# Design review: a minibinder against a TfoX N-terminal domain-containing protein

The target is a TfoX N-terminal domain-containing protein from the Bacteroidota/Chlorobiota group.

Target sequence: MAVSEDYITYLRDQLADLGEITGKKMFGGYGFFHEGKMFAMVGHGAFRLKVDDTNRQDFVDRGMEPFHSGGKKKGMPYWEVPVEVIEDRAELTRWARKSVAIAHSA

Starting binder sequence: HELTREEAFEYVIALEPENDEKKIRALIKFLKRELKEAKGDPEKLKEVKNDMRNLLEFAKKNPKIVKEVRELLKQ

Here is the predicted structure of the unmutated complex.
């Protein structure tokens, strides 16, 4: 697995206020799940959150872009989270809760 | 065009509830190649089978895809 175990442990600690989350190694990356719905992932060494129209502007304002550009429709891509948000537990939790809600509304 | 591992990860996280059969077929082709390359490498074989199980969860509403993935898991 190419993703750091120490980094995954750090991320899970930072996300602890979301309640119970689970994780899976998959296709060389790592997925974060809340009640069976994937809301976040680590791929290519970056932590990413699920995005739709309701939270996309927060990422755009920080100069972030989606992990991939494969779909013709903008579905629910995963966008890189800026390091200053990751390191601020309260802010990360606010961002992640939106992504959890997005994951469950699908 | 054959998927890289990075592209395969992108495909699996982009699977839609509408059963995106083209992406699933590309992932199956990728997994067949990975299974072939894992011959004689028990650690890589474990990774490939884990990836097959994850794909099975995503494709569970498509019975012919489920059957095909389960056949790969027997190898």
């Amino acid at each position: 697995m190419a993703v750091s175990e120490d980094y995954i442990t750090y991320l899970r600690d930072q996300l602890a206020d979301l309640g119970e989350i689970t994780g899976k190694k998959m296709f060389g990356g790592y997925g974060f799940f809340h009640e069976g719905k994937m809301f976040a992932m680590v791929g290519h060494g970056a932590f990413r959150l699920k995005v739709d129209d309701t939270n996309r502007q927060d990422f755009v304002d920080r100069g972030m872009e989606p992990f991939h550009s494969g779909g013709k429709k903008k579905g629910m891509p995963y966008w890189e989270v800026p390091v200053e948000v990751i390191e601020d537990r309260a802010e990360l939790t606010r961002w992640a809760r939106k992504s959890v809600a997005i994951a469950h509304s699908a | 065009h054959e998927l890289t591992r990075e592209e395969a990860f992108e495909y699996v996280i982009a699977l839609e509830p509408e059963n995106d059969e083209k992406k699933i077929r590309a992932l199956i082709k990728f997994l067949k190649r990975e299974l072939k390359e894992a011959k004689g490498d028990p650690e890589k074989l474990k990774e490939v089978k884990n990836d097959m199980r994850n794909l099975l969860e995503f494709a569970k509403k498509n019975p012919k895809i489920v059957k095909e993935v389960r056949e790969l898991l027997k190898q």

All structures and binding changes described here are computed predictions, and none has been checked by experiment.

## 1. Phenylalanine in place of Asp51

Asp51, in the binder's third helix, lies against target Phe27 and hydrogen-bonds to its backbone. Phenylalanine here is strongly disfavored by the calculation, and the starting design is kept. The variant has no reliably predicted binding mode, probably because the ring cannot make the hydrogen bond and crowds the target.

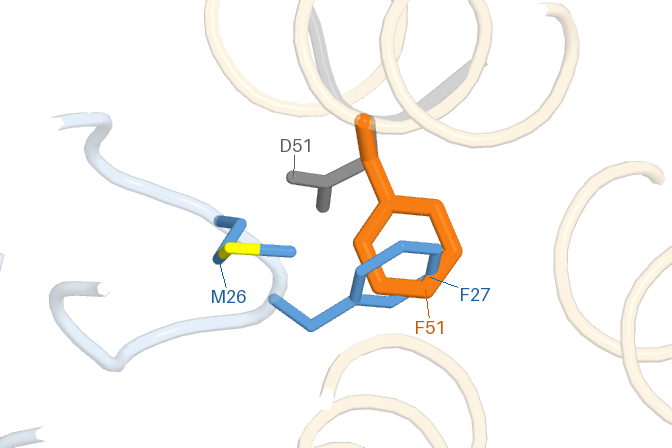
Phenylalanine (orange) in place of binder Asp51 (gray), overlaid on the earlier design's pose, with target Met26 and Phe27 in blue. Only one of the repeated predictions is pictured each time, with dashes for its possible hydrogen bonds; some don't hold up in repeat predictions, and the text doesn't count them.

## 2. Glutamine in place of Pro17, lysine in place of Glu37

Neither Pro17 in the binder's first helix nor Glu37 in its second makes a persistent target contact. The pair is predicted to stabilize the complex, and both substitutions are carried forward. Gln17 rests against target Pro77, while Lys37 makes no lasting contact. The added packing or the removal of a helical proline may help, but neither substitution is tested alone.

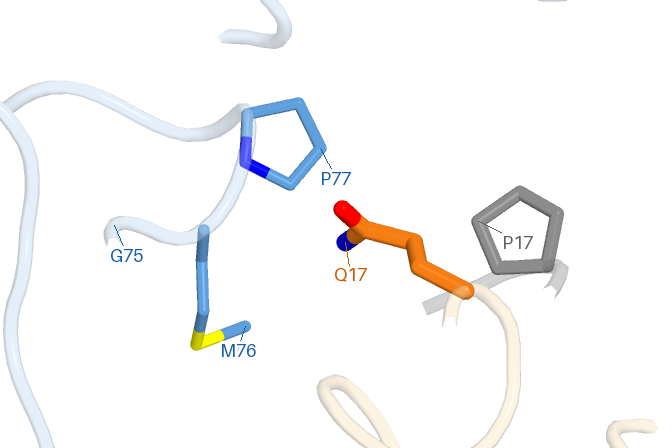
Glutamine in place of binder Pro17 near target Gly75, Met76 and Pro77, with the old binder overlaid on the new pose.

## 3. Tyrosine in place of Phe30, leucine in place of Asp51

Binder Phe30, in the second helix, touches target Phe27, as does the hydrogen-bonding Asp51. The calculation strongly disfavors this variant, and it is dropped. No dependable arrangement of the complex emerges. Leucine's inability to hydrogen-bond is a plausible cause, consistent with variant 1, though the tyrosine hydroxyl may also fit poorly.

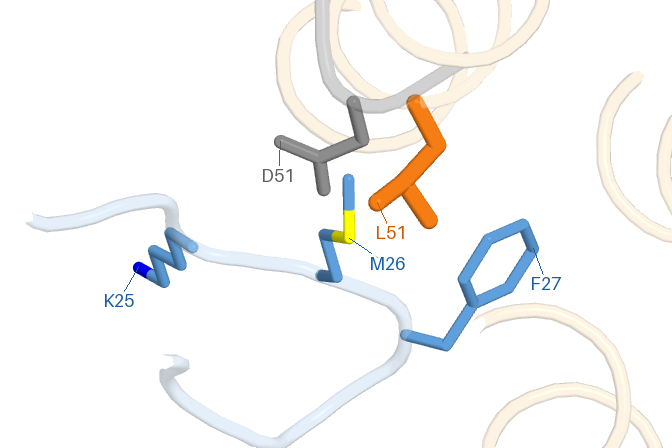
Leucine in place of binder Asp51, beside target Lys25, Met26 and Phe27.

## 4. Aspartate in place of Lys23

Lys23, in the binder's second helix, only grazes target Lys72. Reversing its charge leaves predicted stability about the same, so lysine stays. Asp23 is just as marginal a neighbor, which may explain why the opposite charges bring no benefit. Elsewhere, binder Arg5 gains a hydrogen bond to the backbone of target Phe27 and binder Glu47 a salt bridge with target Lys25, while binder Gln17 leaves target Pro77.

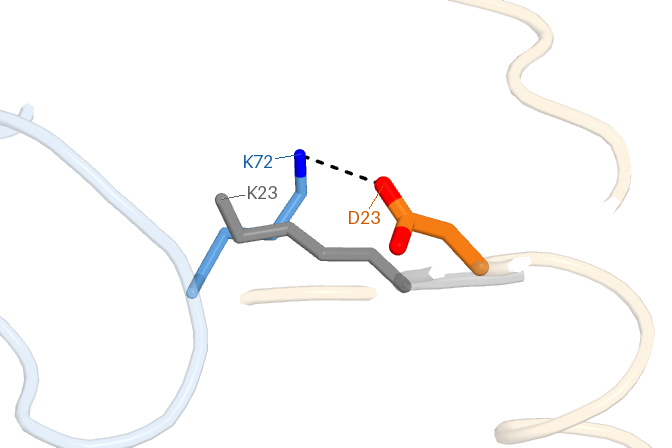
Aspartate in place of binder Lys23, with target Lys72.

## 5. Alanine in place of Phe9, leucine in place of Phe30

Phe9, in the binder's first helix, covers target Met26, Gly29, Met41 and Val42, and binder Phe30 meets target Phe27. Together the substitutions are predicted to destabilize the complex severely, and neither is kept. The binder can no longer be placed with confidence. Removing both rings probably strips away too much nonpolar packing, although their contributions cannot be separated.

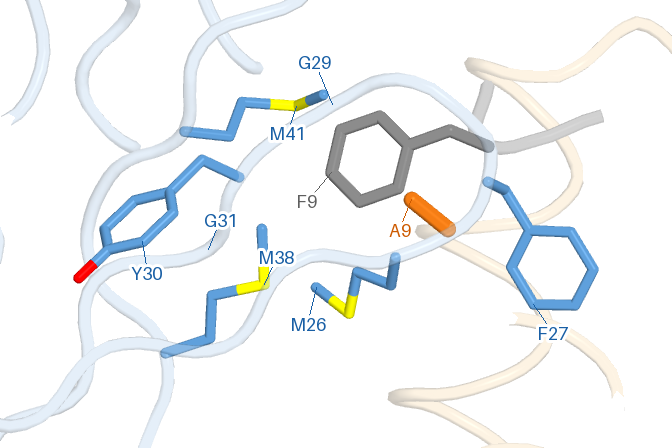
Alanine in place of binder Phe9, among target residues including Met26, Phe27, Gly29 and Met41.

## 6. Methionine in place of Ile13

From the binder's first helix, Ile13 contacts target Met38, Met76 and Tyr78. Methionine is heavily disfavored by the calculation, so the best design so far stands. There is no trustworthy model of the new contacts. Since both residues are hydrophobic, shape is the likely issue: a longer, unbranched side chain may not fit this patch.

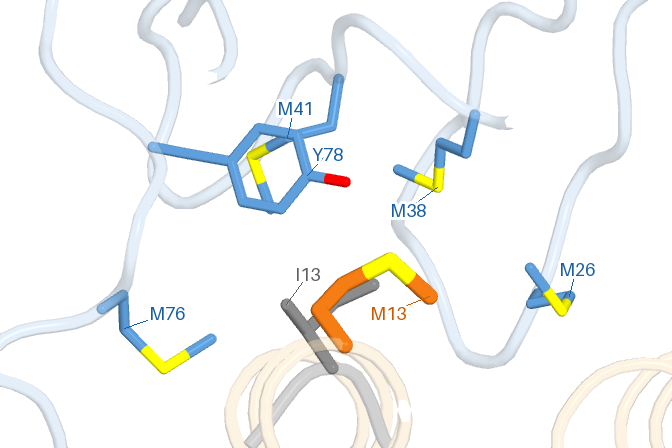
Methionine in place of binder Ile13, with target Met26, Met38, Met41, Met76 and Tyr78.

## 7. Arginine in place of Phe58

Phe58, in the binder's third helix, has no consistent target contact in the best design so far. Arginine is predicted to destabilize the complex greatly and is discarded. The binder's placement becomes uncertain, a result the contacts do not explain. Arginine may disturb the binder's own packing or bring a charge too near a nonpolar target surface.

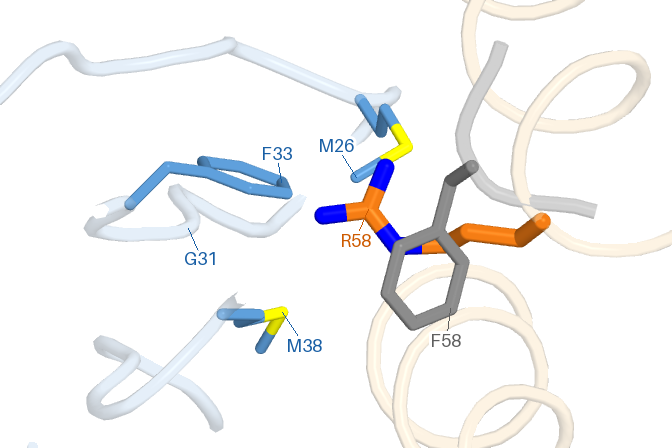
Arginine in place of binder Phe58, overlaid on the earlier design's pose, with target Met26, Gly31, Phe33 and Met38.

## 8. Phenylalanine in place of Gln17, histidine in place of Glu57

Binder Gln17 touches target Pro77, and Glu57, in the binder's third helix, forms a salt bridge with target Lys24. This variant is disfavored by the calculation and set aside. Phe17 meets target Lys50 instead, and His57 has no steady partner. Losing the salt bridge is a reasonable explanation, but the altered packing at position 17 could matter too.

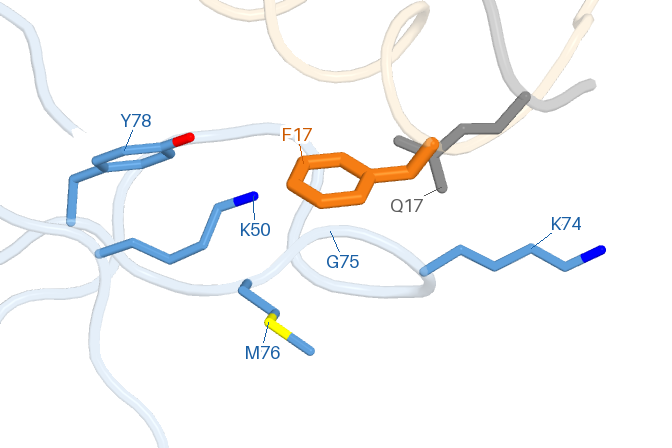
Phenylalanine in place of binder Gln17 near target Lys50, Met76 and Tyr78, with the old binder overlaid on the new pose.

## 9. Methionine in place of both Glu7 and Glu18

Binder Glu7 sits in the first helix and Glu18 in the following loop, neither in regular contact with the target. The calculation is essentially indifferent, and both glutamates remain. The methionines also fail to engage the target, so their nonpolar surface presumably goes unused. Binder Phe9 picks up target Met38, while binder Gln17 and Leu31 lose target Pro77 and Phe27, respectively.

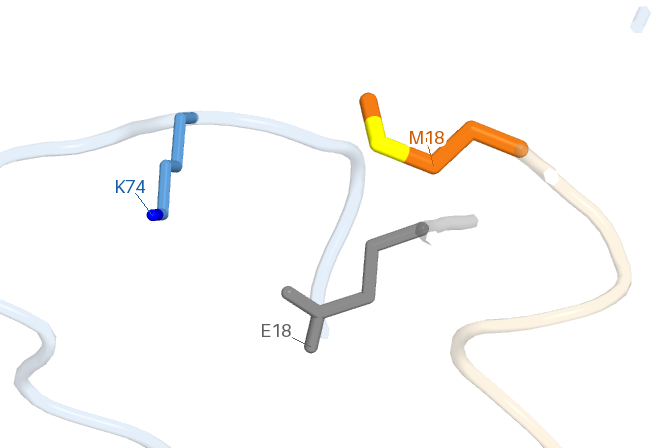
Methionine in place of binder Glu18, with target Lys74.

## 10. Alanine in place of Glu6

Glu6, early in the binder's first helix, leans on target His44. Predicted stability hardly changes, and the substitution is not adopted. Ala6 still reaches the histidine, suggesting that this contact needs neither a charge nor a long side chain.

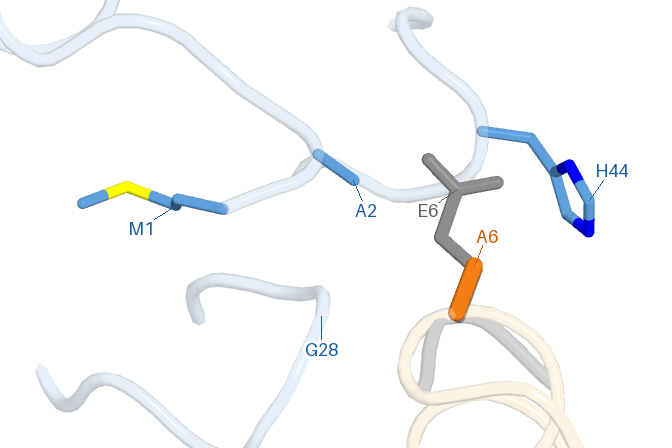
Alanine in place of binder Glu6, with target Met1, Ala2, Gly28 and His44.

## 11. Asparagine in place of Asp51

This substitution removes the charge from binder Asp51, which touches target Phe27 and hydrogen-bonds to its backbone. The variant is neither favored nor disfavored by the calculation, so aspartate is retained. Asn51 preserves both interactions, and binder Phe9 and Glu10 gain contacts with target Gly28 and His44, respectively. Alongside variants 1 and 3, this suggests that the position needs a small hydrogen-bonding group, charged or not.

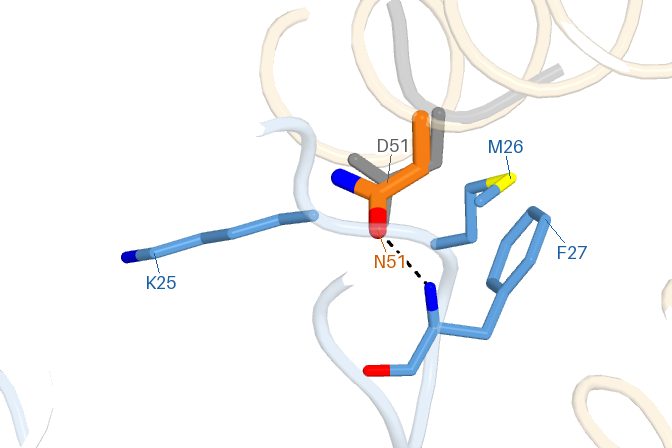
Asparagine in place of binder Asp51, beside target Lys25, Met26 and Phe27.

## 12. Glutamate in place of Asn19

Asn19 lies in the loop between the binder's first two helices, without a stable target contact. Glutamate is favored by the calculation and joins the best design so far. Glu19 has no steady target partner either, so contacts do not account for the gain. An effect on loop conformation or long-range electrostatics is possible.

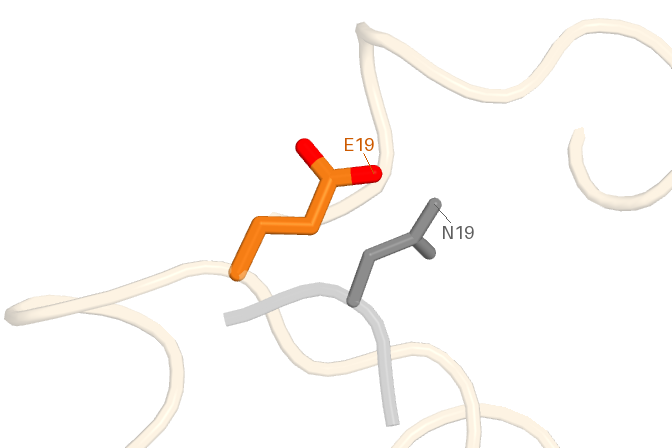
Glutamate in place of binder Asn19, with the old binder overlaid on the new pose and no target residue near enough to draw.

## 13. Isoleucine in place of Asp51, alanine in place of Glu57

Binder Asp51 holds the backbone of target Phe27, while binder Glu57 pairs with target Lys24. The variant is predicted to destabilize the complex sharply and is not taken forward. Its binding geometry is unresolved. Neither new side chain can make the original polar interaction, so the third helix probably loses its anchoring, though the cost of each substitution is unknown.

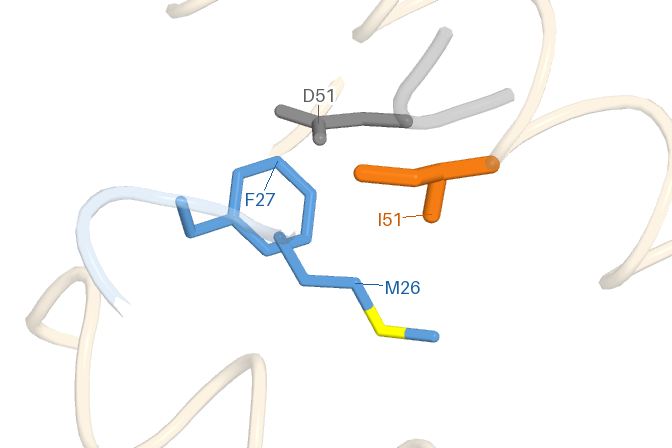
Isoleucine in place of binder Asp51, with target Met26 and Phe27.

## 14. Aspartate in place of Val12

Val12, in the binder's first helix, nestles against target Met26 and Phe27. The calculation strongly disfavors aspartate, and valine stays. Asp12 touches the same residues, probably at the cost of burying a charge among nonpolar groups. Binder Glu16 gains a salt bridge with target Lys24. However, binder Arg5 and Phe9 lose target Phe27 and Val42, respectively, and binder Asn50 loses its hydrogen bond to the backbone of target Lys25.

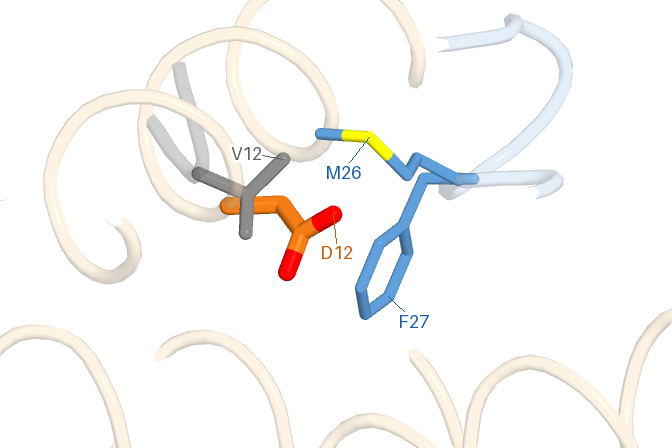
Aspartate in place of binder Val12, with target Met26 and Phe27.

## 15. Valine in place of Ile13

Valine trims a carbon from binder Ile13 where it meets target Met38, Met76 and Tyr78. The substitution is predicted to stabilize the complex and is carried forward. Val13 keeps those partners, binder Phe58 now reaches target Met26 and Phe33, and binder Phe9 loses target Phe27. A shorter branched residue may let the binder settle more closely, which would also fit the result with the longer methionine.

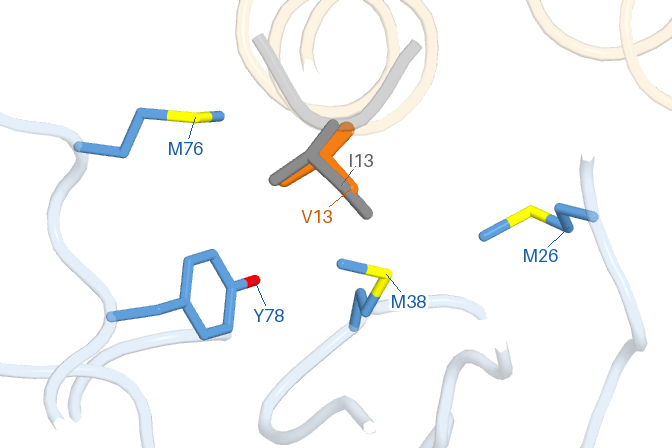
Valine in place of binder Ile13, with target Met26, Met38, Met76 and Tyr78.

## 16. Proline in place of Glu57

Binder Glu57 supplies the third helix's salt bridge to target Lys24. Proline is disfavored by the calculation and is not kept. Pro57 has no lasting target contact. Binder Asn54 and Phe58 both lose target Met26, and binder Glu16 loses a hydrogen bond to the backbone of target Met38. Binder Phe9 and Glu16 gain target Phe27 and Phe33, respectively. Proline probably distorts the helix, so the salt bridge may be only part of the cost.

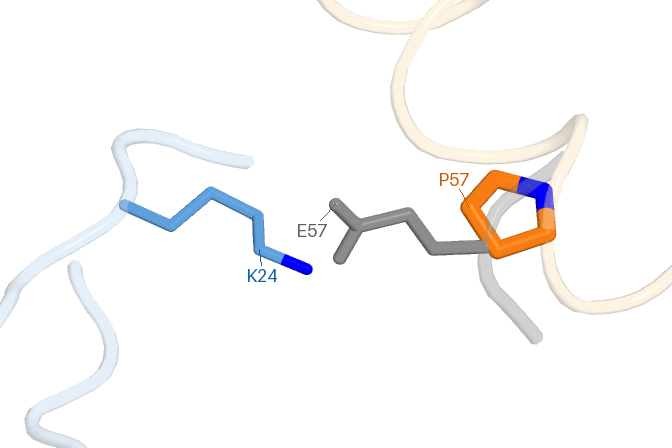
Proline in place of binder Glu57, with target Lys24.

## The resulting design

The best design overall is variant 15, which the calculation strongly favors over the start. It carries valine in place of Ile13, glutamine in place of Pro17, glutamate in place of Asn19 and lysine in place of Glu37, and its interface is confidently predicted.

Final binder sequence: HELTREEAFEYVVALEQEEDEKKIRALIKFLKRELKKAKGDPEKLKEVKNDMRNLLEFAKKNPKIVKEVRELLKQ

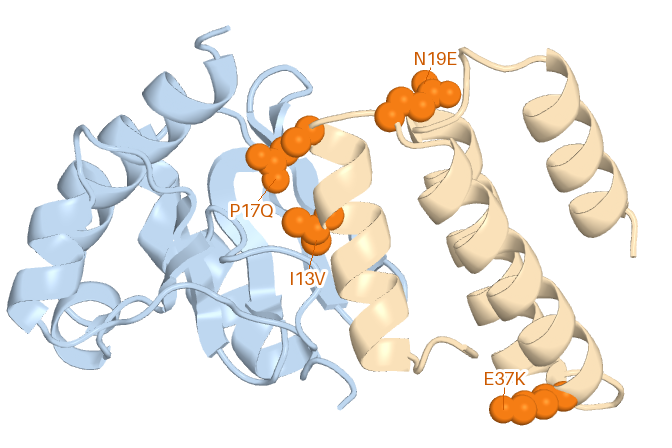
The final complex, with the target pale blue, the binder pale orange and side chains that differ from the start as orange spheres.

## What this target wants from a binder

The predictions favor a largely nonpolar cradle for target Phe27, formed by binder Ala8, Val12, Leu27, Phe30 and Leu31, with Arg5 alongside. Binder Phe9 covers target Met26, Gly29 and Met41 to Gly43, while binder Phe58 meets target Met26 and Phe33. Against target Met38, Met76 and Tyr78, binder position 13 fares best with compact valine.

Polar contacts complete the modelled interface. Binder position 51 favors aspartate or asparagine to bond with the backbone of target Phe27. Binder Asn50 and Asn54 bond to the backbone of target Lys25, binder Glu16 to that of target Met38, and binder Glu10 to target His44 and Ser69, though none of these four is varied. Binder Glu57 appears worth keeping opposite target Lys24.

The predictions argue against hydrophobic residues at binder position 51, aspartate at 12, methionine at 13, proline at 57, arginine at 58, and removing the rings at 9 and 30 together.